# Fitting a minibinder to the edge of a nucleotidyltransferase

The surface covered here belongs to a nucleotidyltransferase family protein. It consists of an exposed, leucine-rich strand edge, the turn that follows it, and a neighbouring helix and loop bearing prolines and glutamates. A 69-residue minibinder pairs one of its strands with that edge and rests a helix on either side.

Target sequence: MSHVPPALFVALTELVPELHVHCAEPWCLIGSAGALLLGADVGVADVDVLVSRADADVLMTRWADRRDASHAPADGDRFRSHFARFRFPGLPVEVMGGLELDAGEGWQPVSPGKLVLVGLQGLAVPVPALDEQIRIFESFGRDKDRARAAALRKLRQPPSVLPIVSSS

Starting binder: MEDLYFKKLFAEMKKYFKVRPEYTRGDGKDGGNIIFILEDDNDDDNFWENYRKVSEPLRKIYEEERKKR

The structures are all computed, and every effect on binding is a judgement drawn from a prediction model's scoring of the interface, with nothing measured. Each design is built from the best one so far, the parent, and compared with it. Edits are always in the binder.

## The two helices and the target's turn

The first design puts phenylalanine in place of both Tyr5 and Tyr23, and proline in place of Arg25. Tyr5 rests on target Gly122, Tyr23 has no lasting contact, and Arg25 touches target Ser2 and hydrogen-bonds to the Gly39 backbone. The combination is predicted to be neutral, so the parent stays. Phe5 spreads over target Gly122, Leu123 and Ala124, while Pro25 only grazes target His3. Gains and losses may cancel.

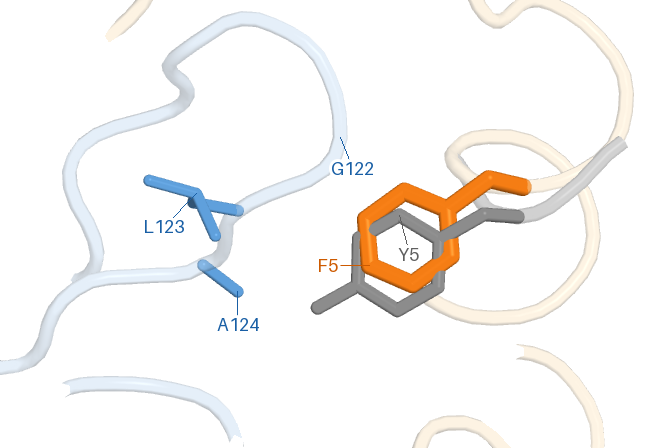
Phenylalanine in place of Tyr5 beside target Gly122, Leu123 and Ala124, with the old side chain gray, the new one orange and target residues blue. In every panel, a dashed line is a polar contact in that particular model; some don't hold up in repeat predictions, and the text doesn't count them.

On the second helix, leucine goes in place of Glu63, which leans on target Val21. This ranks worse. Leucine might seem a natural partner for valine, but it finds no stable contact, and the binder shifts, pulling its Thr24 off target Leu38 and Gly39.

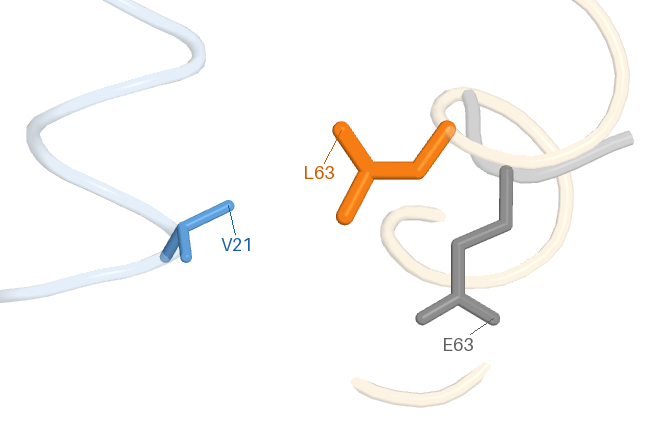
Leucine in place of Glu63 near target Val21, with the old binder laid onto the new pose.

Next comes methionine in place of Phe6, whose ring covers target Gly119 and Gly122. The ranking hardly moves, and the edit is dropped. Met6 reaches target Ala124 instead, apparently trading one small nonpolar contact for another.

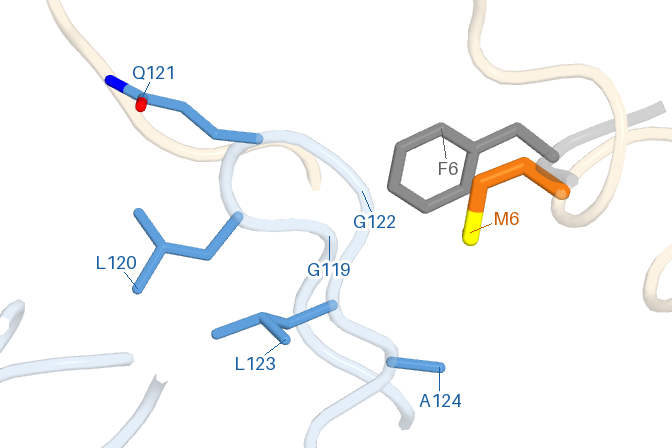
Methionine in place of Phe6 along target Gly119 to Ala124.

Another design has tyrosine in place of Arg25, aspartate in place of Asn33 and arginine in place of Tyr62. Besides Arg25's loop contacts, this involves Asn33's hydrogen bond to the backbone of target Leu37. Tyr62 lies against target Pro17 and His20 and bonds to the Gly122 and Ala124 backbones. The design is inferior by the score. In a shifted pose, Tyr25 gains contacts, Asp33 turns to target Gln121, and Arg62 touches only Gly122. The lost backbone bonds could be the cost, though no single edit can be blamed.

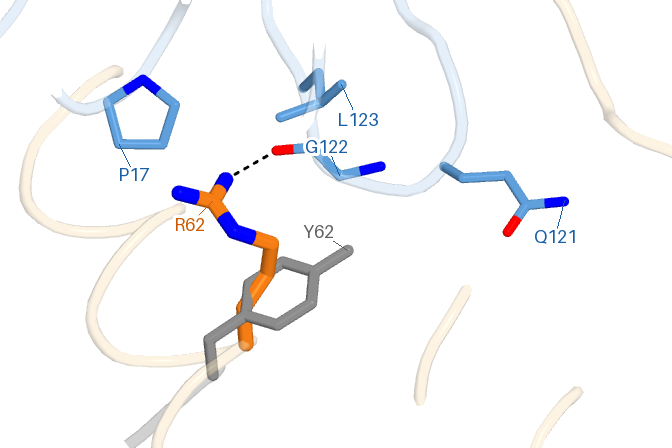
Arginine in place of Tyr62 near target Pro17 and Gln121 to Leu123, with the old binder laid onto the new pose.

## Along the second helix

Glutamine now goes in place of Ser55, which makes no consistent contact with the target. The design is predicted to bind more tightly and becomes the parent. Gln55 lies against target Pro26 and hydrogen-bonds to the Glu25 backbone. The longer side chain probably spans a gap that serine cannot.

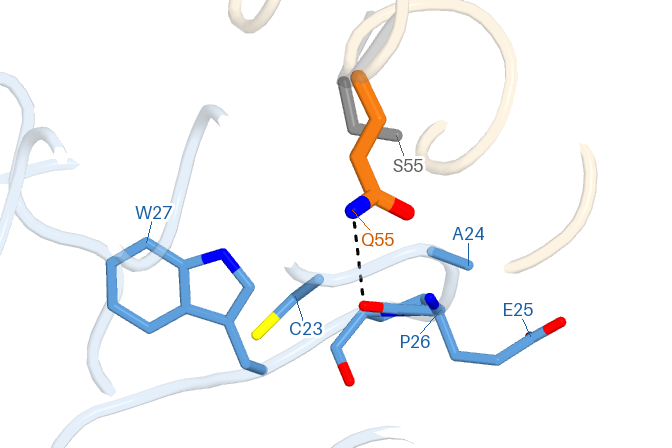
Glutamine in place of Ser55 beside target Cys23 to Trp27.

Three edits follow together: aspartate in place of Glu2, tryptophan in place of Phe47 and glutamine in place of Tyr62. Glu2 is free of the target, Phe47 sits on target Lys114 and Leu115, and Tyr62 bridges the target's helix and turn. This ranks better, and all three are carried forward. Asp2 brushes target Gln121, Trp47 keeps the same partners, and Gln62 preserves tyrosine's contacts, including both backbone bonds. The binder's Tyr5 also gains bonds to the target's Leu123 and Ala124 backbones. The larger ring at 47 may cover its patch more fully, but the credit cannot be divided.

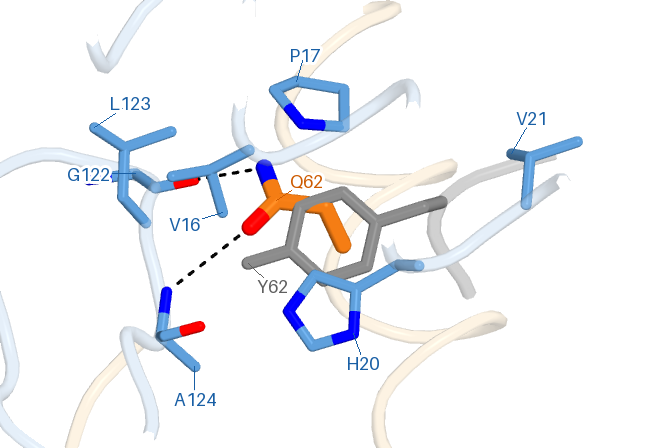
Glutamine in place of Tyr62 among target Pro17, His20, Gly122, Ala124 and their neighbours.

The next design takes arginine in place of Glu22 and valine in place of Gly31, neither of which holds the target, plus phenylalanine in place of Trp47, on target Lys114 and Leu115. It ranks far worse. The binder slides: Phe47 leaves Lys114 for a patch extending to target Pro126, Arg22 bonds to the Leu38 backbone, and Val31 skims Gln121. The binder's Tyr5 loses its new bonds, suggesting that the fresh contacts come at the expense of a better fit.

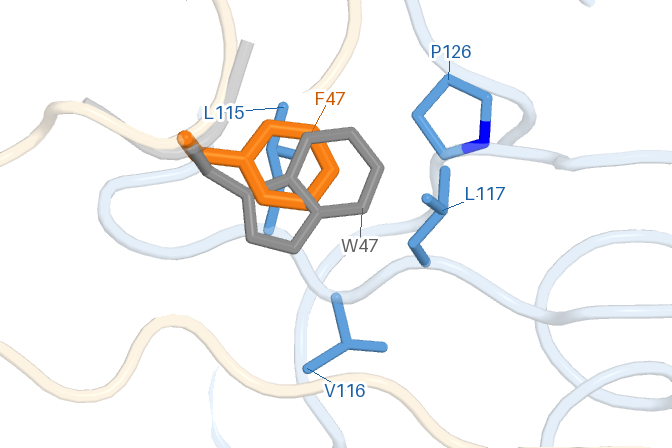
Phenylalanine in place of Trp47 near target Leu115, Val116, Leu117 and Pro126, with the old binder laid onto the new pose.

Serine in place of Gly31, in a loop with no firm hold on the target, is predicted to make no difference and is not kept. Ser31 only grazes target Ser2 and His3, probably too lightly to matter.

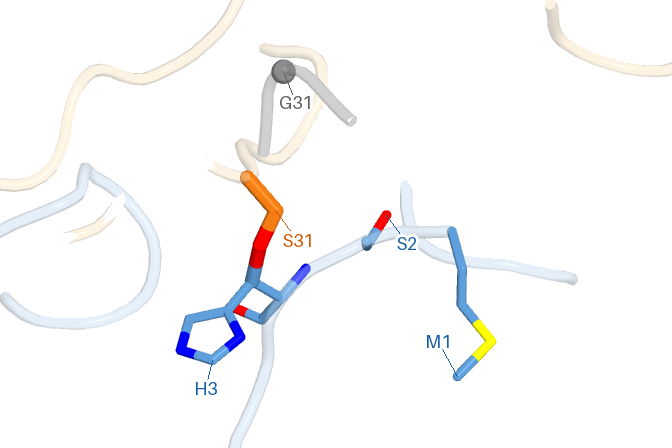
Serine in place of Gly31 near target Met1, Ser2 and His3, with the old binder laid onto the new pose.

With lysine in place of Gln55, which in this parent rests on target Pro26, the design ranks about the same. Glutamine stays. Lys55 touches target Ala24 and bonds to the His20 and Cys23 backbones, so either long hydrogen-bond donor seems able to serve this loop.

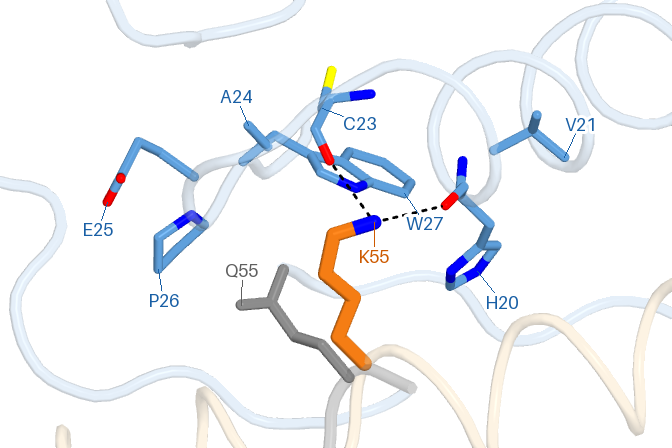
Lysine in place of Gln55 beside target His20, Val21 and Cys23 to Trp27.

Then come tyrosine in place of Arg25, phenylalanine in place of Trp47 and glycine in place of Glu65. Arg25 is by now clear of the target, Trp47 covers target Lys114 and Leu115, and Glu65 touches Gly122. Together the edits are expected to hurt. Tyr25 bonds to target Ser2 and Phe47 keeps both partners, but Gly65 loses its contact. A smaller ring or a glycine-loosened helix could each contribute.

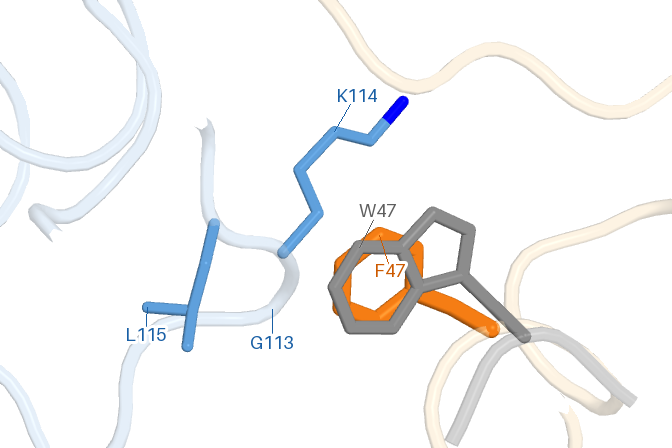
Phenylalanine in place of Trp47 beside target Gly113, Lys114 and Leu115.

## The binder's strands and their surroundings

One design combines arginine in place of Glu22, tyrosine in place of Thr24 and lysine in place of Arg52. Glu22 has no partner, Thr24 sits on target Leu38 and Gly39, and Arg52 touches Pro26 while forming a salt bridge with Glu25. It is predicted to bind far more weakly. The binder adopts a different pose, with Arg22 and Tyr24 reaching target Pro158 and Pro159, and Lys52 moving to His20. Extra bulk at 24 and the lost salt bridge are both plausible causes.

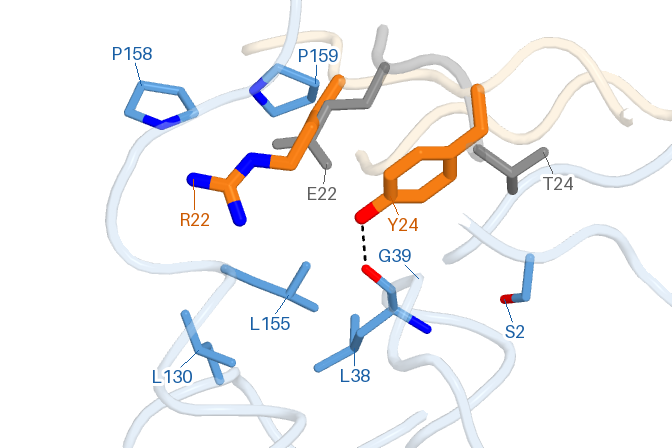
Tyrosine in place of Thr24 and arginine in place of Glu22 near target Leu38, Gly39, Pro158 and Pro159, with the old binder laid onto the new pose.

Another has tryptophan in place of Gly26, tyrosine in place of Phe36 and asparagine in place of Tyr51. Gly26 skims target His3, Phe36 meets Leu117 through both backbone and side chain, and Tyr51 covers Pro26 and Leu115. The result is much inferior by the score, and the binder docks differently. Tyr36 pairs with target Gly119 instead, while Trp26 and Asn51 make only glancing contacts. Changing two aromatics at the hydrophobic centre likely undermines the original fit.

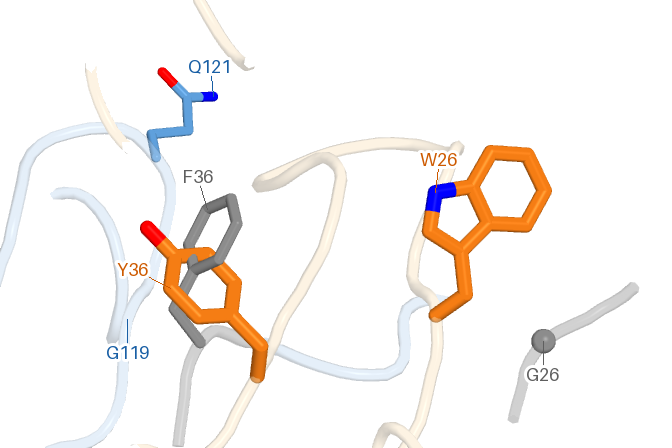
Tyrosine in place of Phe36 and tryptophan in place of Gly26, with target Gly119 and Gln121 drawn and the old binder laid onto the new pose.

Phenylalanine in place of Tyr23, a strand residue with no lasting target contact, is now tried alone. It is predicted to be neutral and is left behind. Phe23 stays out of the interface too, so the hydroxyl seems dispensable.

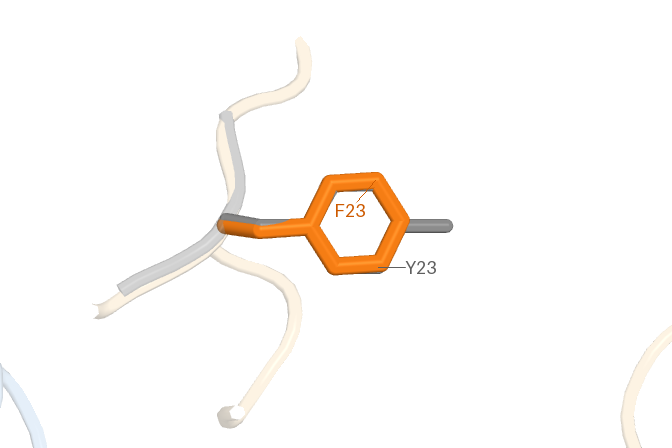
Phenylalanine in place of Tyr23, with no target residue close enough to draw.

## The first helix and the binder's loop

Phenylalanine in place of Tyr5 also returns on its own. In this parent, Tyr5 touches target Gly122 and Leu123 and bonds to the Leu123 and Ala124 backbones. The edit is predicted to be beneficial, giving a new parent. Phe5 gives up those bonds but lies across all three residues, and the binder's Leu9 gains contact with target Leu117. A plain ring may settle better here. The earlier neutral result involved another parent and two companion edits, either of which could have masked a benefit.

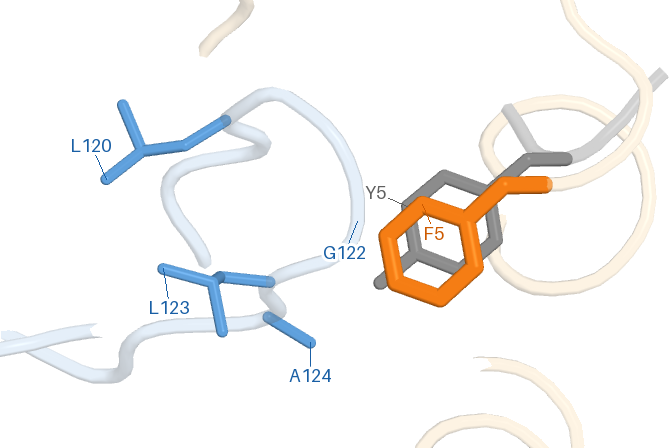
Phenylalanine in place of Tyr5 beside target Leu120, Gly122, Leu123 and Ala124.

Serine in place of Gly31, which now brushes target Met1, again leaves the ranking level and is set aside. Ser31 makes no dependable contact, as suits a position on the rim.

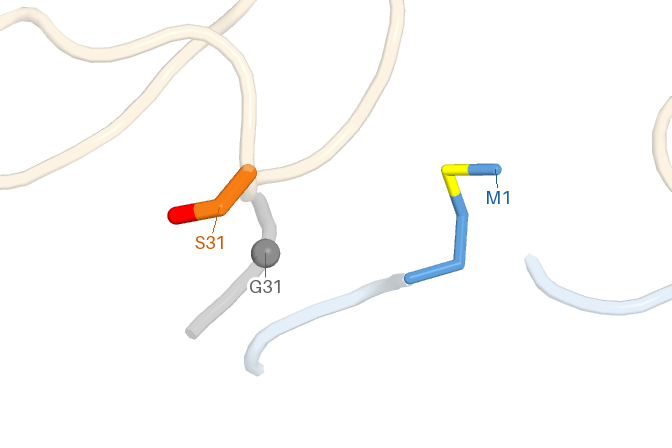
Serine in place of Gly31 near target Met1.

Arginine goes in place of Asn33, which bonds to target Ser2 and the Leu37 backbone and touches Val118 and Leu120. Predicted binding is essentially unchanged, so asparagine remains. Arg33 adds target Val4 and a bond to the Leu36 backbone, but the binder's Thr24 loses target Leu38 and Gly39, perhaps offsetting the gain.

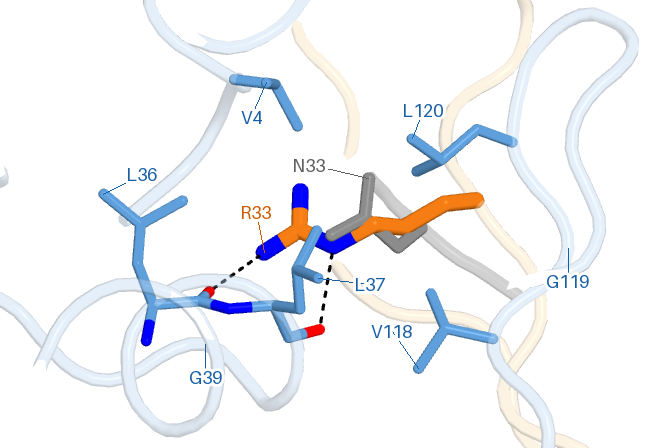
Arginine in place of Asn33 among target Val4, Leu36, Leu37, Gly39 and Val118 to Leu120.

## What this surface wants

The best design carries Asp2, Phe5, Trp47, Gln55 and Gln62. It ranks far better than the start, with a confidently predicted interface.

Final binder: MDDLFFKKLFAEMKKYFKVRPEYTRGDGKDGGNIIFILEDDNDDDNWWENYRKVQEPLRKIQEEERKKR

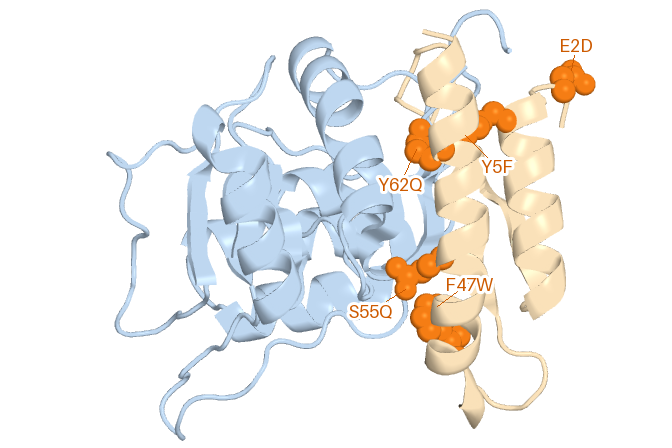
The final complex, with the target pale blue, the binder pale orange and side chains that differ from the start as orange spheres.

The predictions favor a binder whose Ile34 and Phe36 pair backbone to backbone with target Gly119 and Leu117, surrounded by nonpolar side chains. Binder Phe5 covers the target's turn, Leu9, Met13 and Leu58 meet Leu117, and the aromatics Trp47, Trp48 and Tyr51 gather over Leu115 and nearby Lys114 and Pro26.

Further along the second helix, they favor long polar side chains: glutamine or lysine at 55, a residue at 62 that bonds to the turn's backbone as glutamine does, and Arg52 and Arg66 facing target Glu25 and Glu18. Binder positions 6, 23, 31 and 33 each tolerate a substitution without predicted gain.

Leucine at 63 is disfavored. Less certainly, since these edits came in groups, so are extra bulk at 22 and 24, a smaller ring at 47, glycine at 65 and disturbing Phe36, Tyr51 or Arg52. Every design that moves the binder from its pose ranks worse, whatever new contacts it picks up.